# A minibinder against a transposase helix-turn-helix domain

A surface that mixes positive charges with exposed hydrophobic side chains poses a double problem: a binder has to cover the nonpolar patches without leaving the neighbouring charges buried and unpaired. The site here, on the Transposase IS30-like HTH domain-containing protein from Eubacteriales, was such a surface. The structures were computed rather than measured, so every effect on binding is a prediction.

Target sequence: MENKEKKTKHTRLKYADRIEIQRLIEEGCTKTEIAEKIGVHFSTIYREIIRGGTPYSADEAQRRLTGE

Starting binder, 85 residues: SPSNKEASLAFIAFAYLIINGKISRKRGREIAEEILGKTQDVKDFFSESRSDLERLLKSVEDDPLSEEDERDYQRALNRIKALIN

This is the structural model for those sequences.
Amino acid sequence: MENKEKKTKHTRLKYADRIEIQRLIEEGCTKTEIAEKIGVHFSTIYREIIRGGTPYSADEAQRRLTGE
Amino acid sequence: SPSNKEASLAFIAFAYLIINGKISRKRGREIAEEILGKTQDVKDFFSESRSDLERLLKSVEDDPLSEEDERDYQRALNRIKALIN
């Protein structure tokens, strides 16, 4: 086995990911389910929900990351 | 009931208190159930490994909350601290 430790695959969420997160929240998915479906660590989802405001908005989250 | 954003800030506060030894995992979950309800999100959060909670805290260190969100976080943290005893 390659010595592939779990490095943070630090992939910025793309706008398409944020639209999917918004949809999953509206469907009532838990944050763990959302993280699994998007393919990111749960901490990424927690941070994203804070970024996206109340209610979560993909557009607002994208704007807060400056020009995305 | 608290918004998803409010709950998420509270979960960061719980992670902080647990990792810094200010509250046990068990007591943290009891308070979380009182504040946020007995939800699947609460059950899932308190099942996360210590290293995953540390990763959440590291993310806040690396990319700090906005001034507004920090105030909301501090309110959540203070609310939880008041319930510890």
């Amino acid at each position: 086995m390659e010595n592939k430790e779990k490095k943070t695959k630090h992939t910025r969420l793309k706008y398409a990911d944020r639209i999917e997160i918004q949809r999953l929240i509206e469907e009532g998915c838990t944050k763990t389910e959302i993280a699994e479906k998007i393919g990111v660590h749960f901490s990424t989802i927690y941070r994203e929900i804070i970024r996206g405001g109340t209610p979560y908005s993909a557009d607002e989250a994208q704007r807060r990351l400056t020009g995305e | 009931s608290p918004s998803n954003k409010e709950a998420s800030l509270a979960f960061i506060a719980f992670a902080y208190l647990i990792i810094n030894g200010k509250i046990s995992r068990k007591r943290g979950r009891e308070i979380a159930e009182e504040i946020l309800g007995k939800t699947q999100d609460v059950k899932d959060f308190f099942s996360e490994s210590r290293s995953d909670l540390e990763r959440l805290l590291k993310s806040v260190e690396d990319d700090p909350l906005s001034e507004e969100d920090e105030r909301d976080y501090q309110r959540a943290l203070n609310r939880i601290k008041a319930l510890i005893n």

Each mutant was made from, and compared with, the working design, meaning the best binder up to that point. Its changes were kept only if it improved on that design.

## The aromatic patch and its flanks

Combining F11Y in helix 1 with R55Q in helix 4 sharply decreased predicted affinity. Tyr11 lay against the target's Tyr46 as phenylalanine had, while Gln55 kept arginine's contact with target His41 and added a hydrogen bond to it. The contacts did not explain the loss.

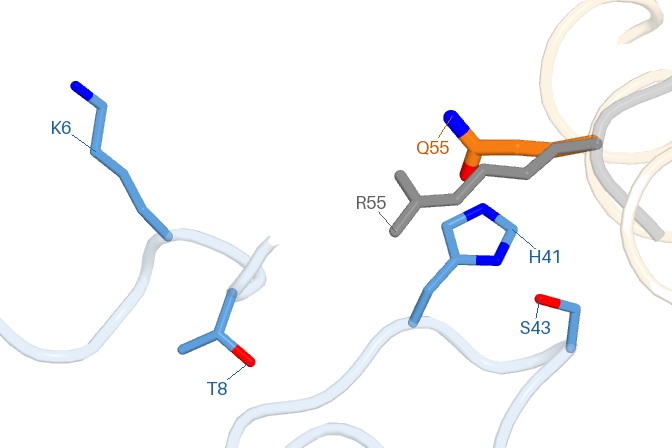
R55Q near target Lys6, Thr8, His41 and Ser43, with the old side chain in gray, the new one in orange and target residues in blue. Here and below, any dashes link polar atoms that lie close in one sampled model; a bond that most other predictions lack is treated as absent in the text.

With E48L and L56N, predicted affinity decreased. Loop residue 48 still touched target Phe42, and residue 56 in helix 4 still touched target Ser43. However, the binder's Phe45 left Phe42, and its Ser59 lost a backbone hydrogen bond to target Arg47, so the cost may have been indirect.

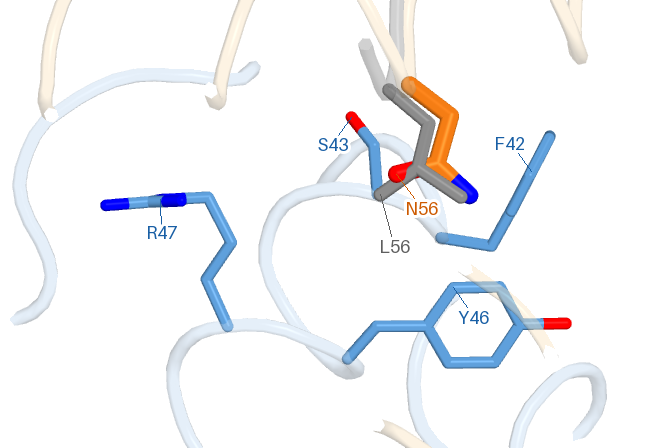
L56N among target Phe42, Ser43, Tyr46 and Arg47.

The mutant carrying L56I and D69E also showed decreased predicted affinity. Ile56 extended its contacts from target Ser43 to Phe42 and Tyr46. In helix 5, Glu69 kept aspartate's salt bridge to target Arg64 and added one to Arg47. Losses elsewhere, including the hydrogen bond from binder Asn4 to target Lys31, may have outweighed these gains.

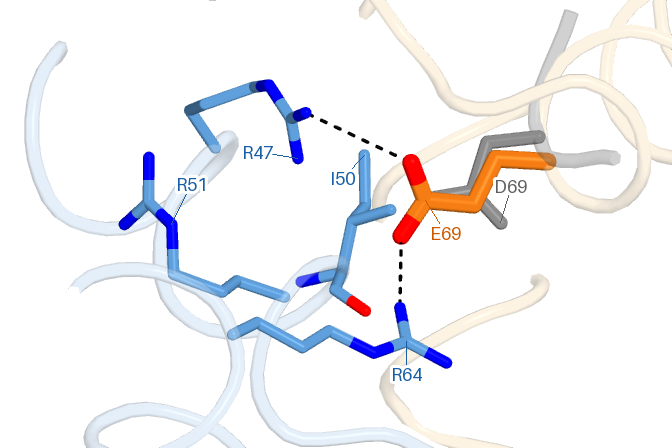
D69E with target Arg47, Ile50, Arg51 and Arg64.

Introducing E48F and D52W decreased predicted affinity. Both new rings rested on target Phe42, as the acids had, but Trp52 in helix 4 gave up aspartate's hydrogen bond and packing with target His41. Aromatic bulk was plausibly a poor substitute for that polar contact.

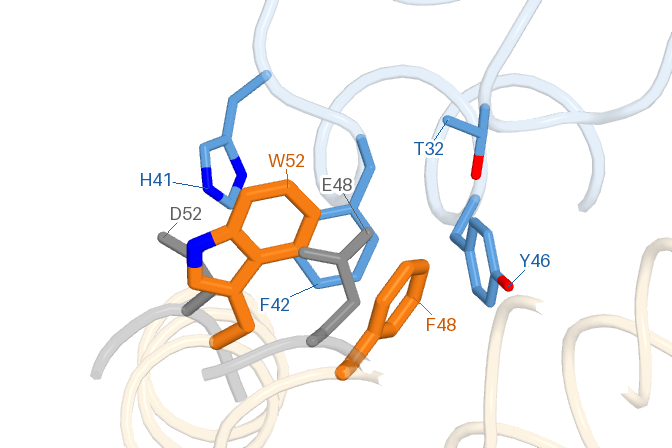
D52W and E48F beside target Thr32, His41, Phe42 and Tyr46.

## The basic residues and their neighbours

D44I and D69S together produced a large decrease in predicted affinity. Ile44 in helix 3 still touched target Thr32 but could not replace aspartate's hydrogen bond. Ser69 lost the salt bridge to target Arg64 and now only grazed Ile50. Removing two acids opposite a basic surface was a likely cause, although their effects could not be separated.

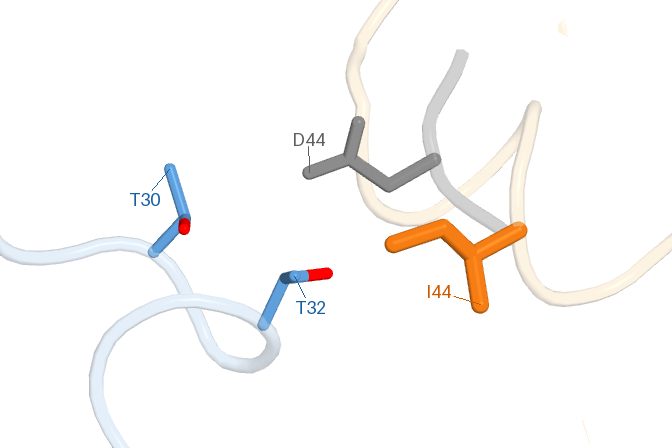
D44I next to target Thr30 and Thr32.

When D63W and P64Q were placed in the loop after helix 4, predicted affinity decreased steeply. Asp63 had formed salt bridges with target Arg47 and Arg51, plus a backbone hydrogen bond to Arg47. Tryptophan merely lay across those arginines and Ile50, and Gln64 lost proline's faint contact with Arg47. The paired positive charges probably favored a carboxylate over a large ring.

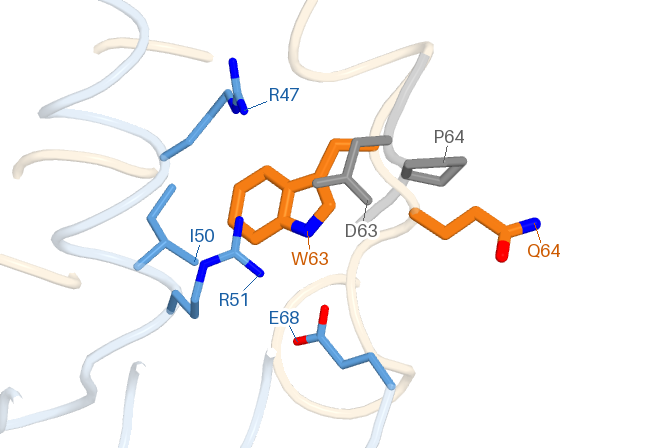
D63W and P64Q with target Arg47, Ile50, Arg51 and Glu68.

Pairing N4E with F11Y, both in helix 1, greatly decreased predicted affinity. Glu4 turned asparagine's hydrogen bond with target Lys31 into a salt bridge, and Tyr11 stayed on target Tyr46. Both mutants containing F11Y had fared very badly, which cast suspicion on the added hydroxyl, though neither isolated it.

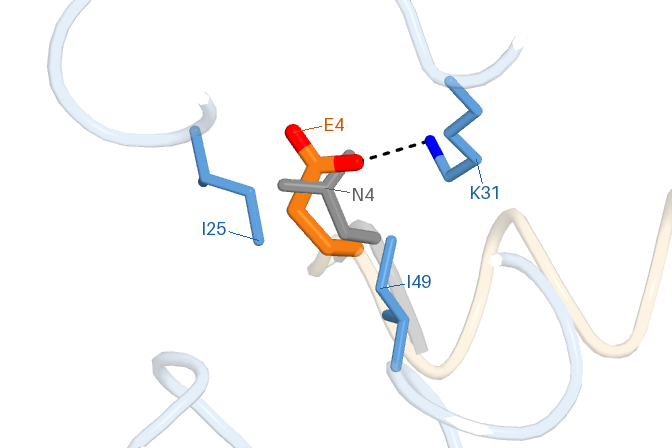
N4E near target Ile25, Lys31 and Ile49.

## The helix 4 face

R55M and V60F led to a decrease in predicted affinity. Met55 preserved the packing on target His41, and Phe60 reached target Ile50 as well as Arg47, which valine had already touched. The contact area seemed to have spread, and nothing in it explained the result.

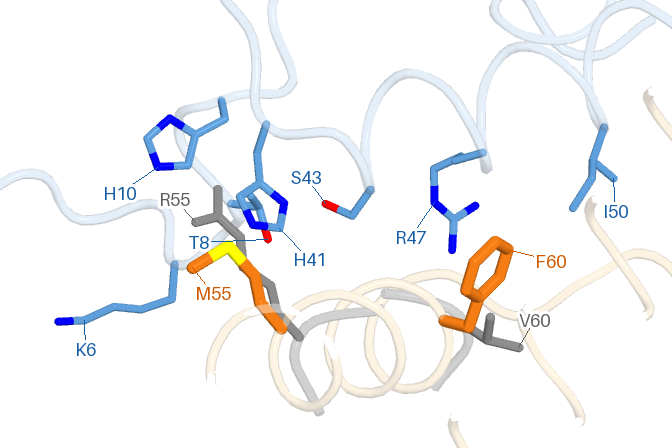
R55M and V60F with nearby target residues, including His41, Ser43, Arg47 and Ile50.

For E48K with L56Y, predicted affinity again decreased. Lys48 stayed on target Phe42 and gained a hydrogen bond to Thr32, while Tyr56 spread from target Ser43 onto Phe42, Tyr46 and Arg47. Reversing a charge near a basic target, or crowding position 56, may have cost more than these contacts returned.

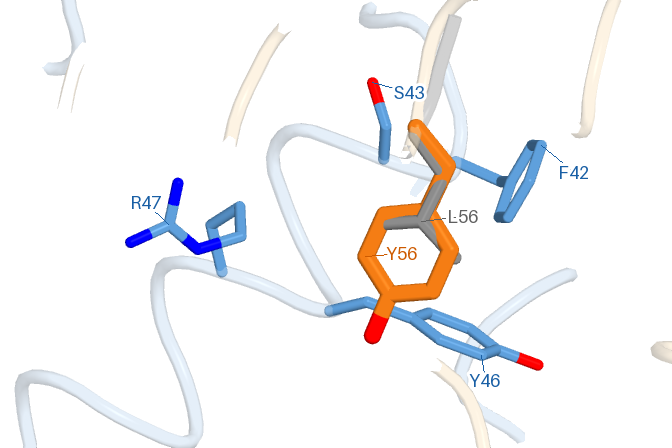
L56Y against target Phe42, Ser43, Tyr46 and Arg47.

## Helix 1 and the loop after helix 4

The K5Y and L65D mutant showed a severe decrease in predicted affinity. Lys5 had rested on target Ile50 and Gly53, despite the like charge of Arg64 nearby, and Leu65 had brushed target Arg47 and Ile50. The mutant could not be placed reliably on the target, so its contacts offered no explanation.

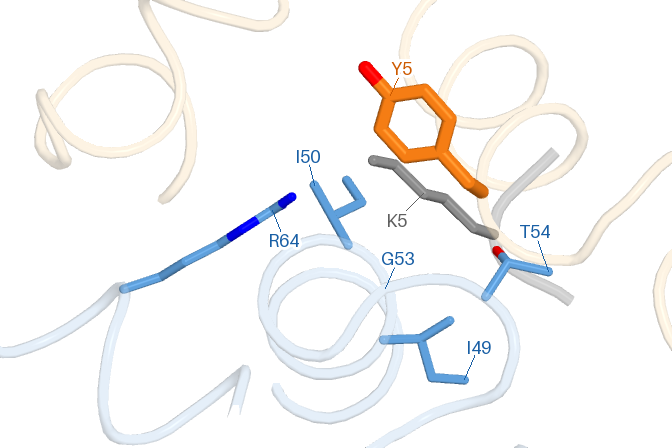
K5Y with target Ile49, Ile50, Gly53, Thr54 and Arg64.

F11R together with P64F decreased predicted affinity drastically, and the binding geometry was again uncertain. Phe11 had packed against target Tyr46, and Pro64 had lightly touched target Arg47. Putting a charge at an aromatic contact or loosening a proline-stiffened loop could each have contributed.

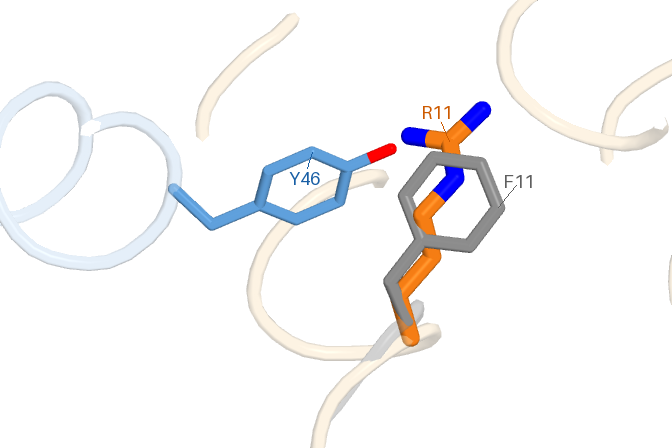
F11R and target Tyr46.

After D52Q and P64S, predicted affinity decreased substantially. Gln52 reproduced aspartate's contacts with target His41 and Phe42, and Ser64 remained at the fringe of target Arg47. Binder Phe45, however, left Phe42, and binder Ser59 lost its backbone hydrogen bond to Arg47. The missing charge or a more flexible loop may have mattered.

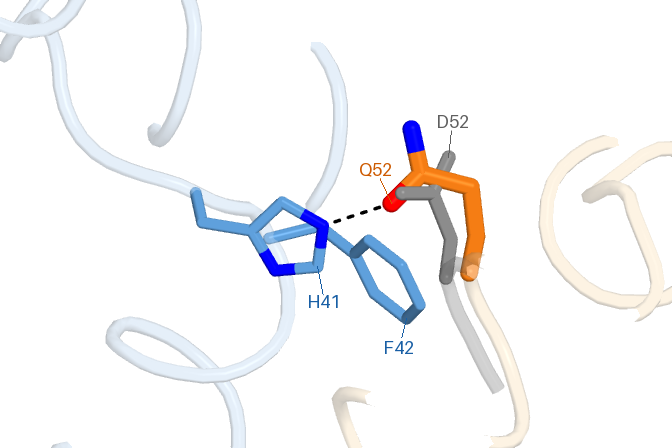
D52Q beside target His41 and Phe42.

## Around the target's Lys31, Thr32 and Tyr46

Combining N4D with D44N increased predicted affinity, and this mutant became the working design. Where asparagine had offered a hydrogen bond, Asp4 packed against target Lys31 and formed a salt bridge with it. Asn44 still touched target Thr32 but lost its hydrogen bond, and binder Ser8 gained contact with target Tyr46.

The new ion pair was an attractive explanation, although the two changes were not separated. Glu4 had made the same bridge in a much poorer mutant, where F11Y may have masked any benefit.

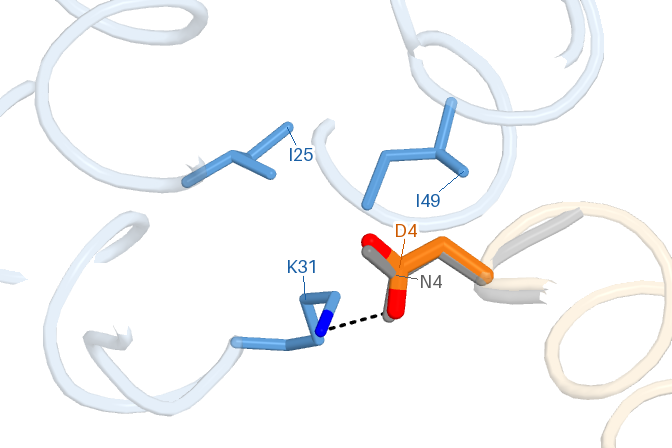
N4D near target Ile25, Lys31 and Ile49.

With S8A and E48Y, predicted affinity increased, and both changes joined the working design. Ala8 in helix 1 kept serine's contacts with target Tyr46 and Ile50, a largely nonpolar setting that plausibly suited a methyl group. Tyr48 stayed on target Phe42 and added a hydrogen bond to Thr32, to which binder Asn44 now bonded too. Binder Leu56 gained contact with Phe42 as Phe45 lost it, and binder Ser59 lost its hydrogen bonds to target Arg47.

Tyrosine may have helped by supplying both a ring and a hydrogen bond, where Phe48 and Lys48 had each supplied one. The gain could equally have come from Ala8.

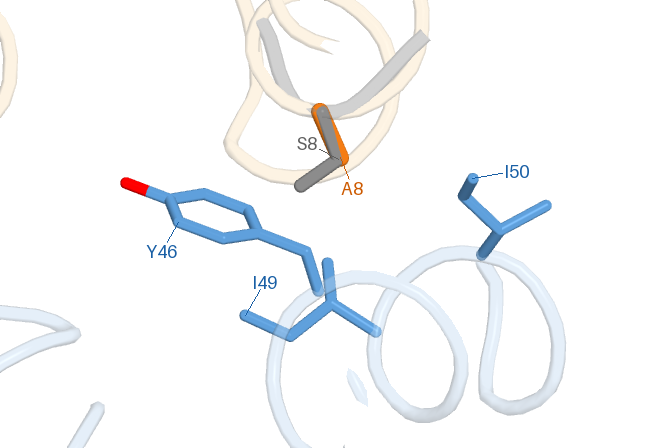
S8A facing target Tyr46, Ile49 and Ile50.

D4L and S59W sharply decreased predicted affinity relative to this working design. Leu4 exchanged the salt bridge with target Lys31 for packing on Ile25. In helix 4, Trp59 leaned on target Arg47, which serine had only grazed, and binder Asp63 lost its backbone hydrogen bond to that arginine. The new packing apparently did not repay the lost polar contacts.

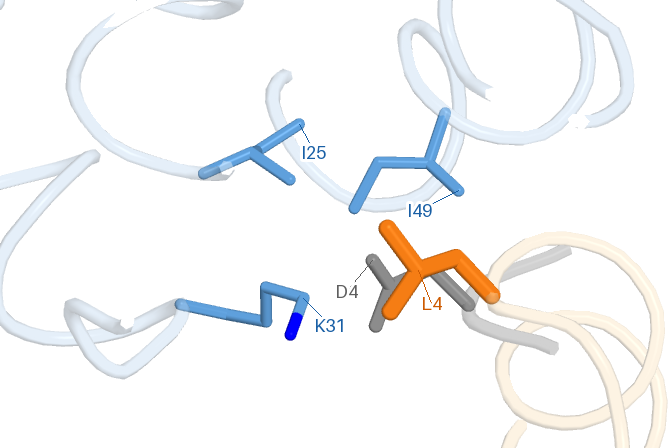
D4L with target Ile25, Lys31 and Ile49.

## The edges near the target's His41 and Thr30

The R55A and L65R mutant gave a large decrease in predicted affinity. Ala55 scarcely reached target His41, against which arginine had packed. Leu65 had by then settled on target Ile50, whereas Arg65 found no stable partner, and binder Asp63 and Pro64 lost their backbone hydrogen bonds to target Arg47. A positive charge facing the target's arginines may have displaced the loop.

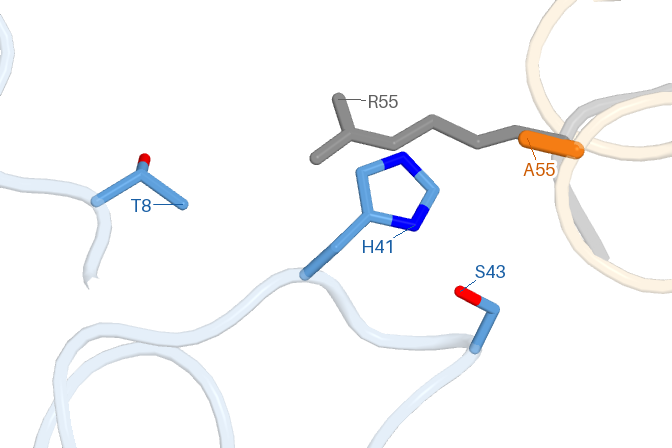
R55A near target Thr8, His41 and Ser43.

When D4N was paired with D52L, predicted affinity decreased strongly. Asn4 went back from a salt bridge to a hydrogen bond with target Lys31. Leu52 kept the packing on target His41 and Phe42 but lost the hydrogen bond to His41. The result was consistent with a preference for aspartate at either position or both.

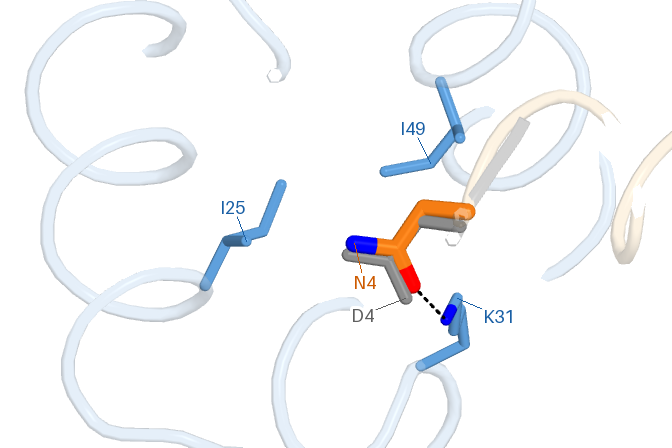
D4N beside target Ile25, Lys31 and Ile49.

I12V and Q40R left predicted affinity essentially unchanged, and neither was kept. Val12 in helix 1 only brushed target Ile50, as isoleucine had. Arg40 in helix 3 retained glutamine's packing on target Thr30, adding a salt bridge to Glu33 and a hydrogen bond to the backbone of Gly28. These bonds may have done little more than replace interactions with water.

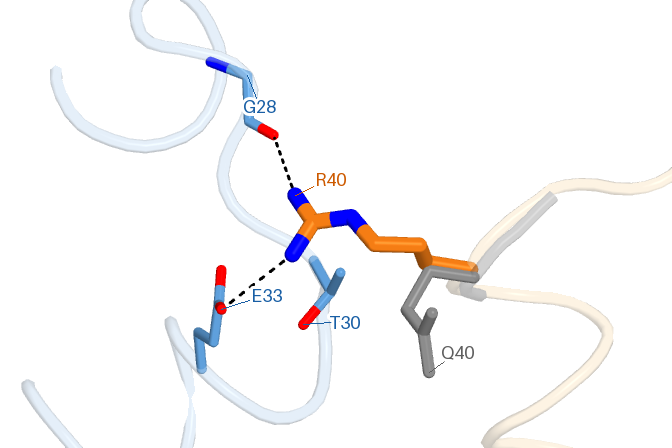
Q40R with target Gly28, Thr30 and Glu33.

## The whole interface

The best design carried N4D, S8A, D44N and E48Y. Its predicted affinity was far higher than that of the starting binder, and its interface was modelled with confidence.

Final binder: SPSDKEAALAFIAFAYLIINGKISRKRGREIAEEILGKTQDVKNFFSYSRSDLERLLKSVEDDPLSEEDERDYQRALNRIKALIN

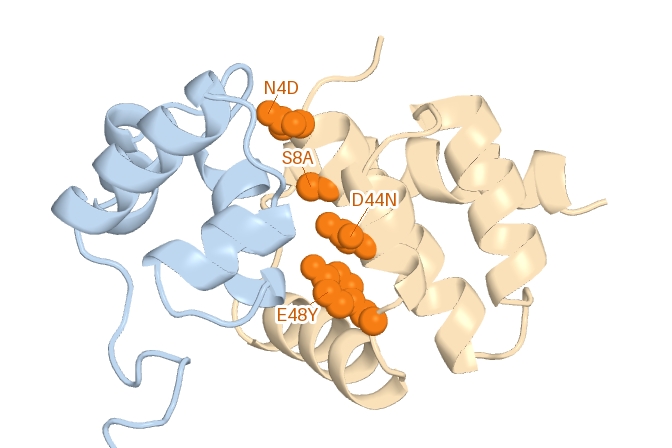
The final complex, with the target in pale blue, the binder in pale orange and side chains that differ from the start as orange spheres.

Because changes always came in pairs, preferences at single positions remained inferences. The predictions favored a binder that met the target's positive charges with short acidic side chains: Asp4 and Asp41 for target Lys31, Asp63 for target Arg47 and Arg51, and Asp69 for target Arg64. They also favored binder Asp52 at target His41, since every mutant that replaced it did worse.

Between these anchors, the favored binder covered target Tyr46 and Ile50 with a small Ala8 and the nonpolar Leu9, Phe11 and Leu65. Its Tyr48 and Leu56 rested on target Phe42, while Tyr48 and Asn44 offered hydrogen bonds to target Thr32. Binder Lys5, Arg55 and Pro64 appeared best left alone.

The predictions argued against removing the anchoring acids, making position 11 more polar, or adding bulk or new charges to the loop at positions 63 to 65. They also gave little support to enlarging side chains simply to touch more of the target, since several mutants gained contacts while predicted affinity decreased.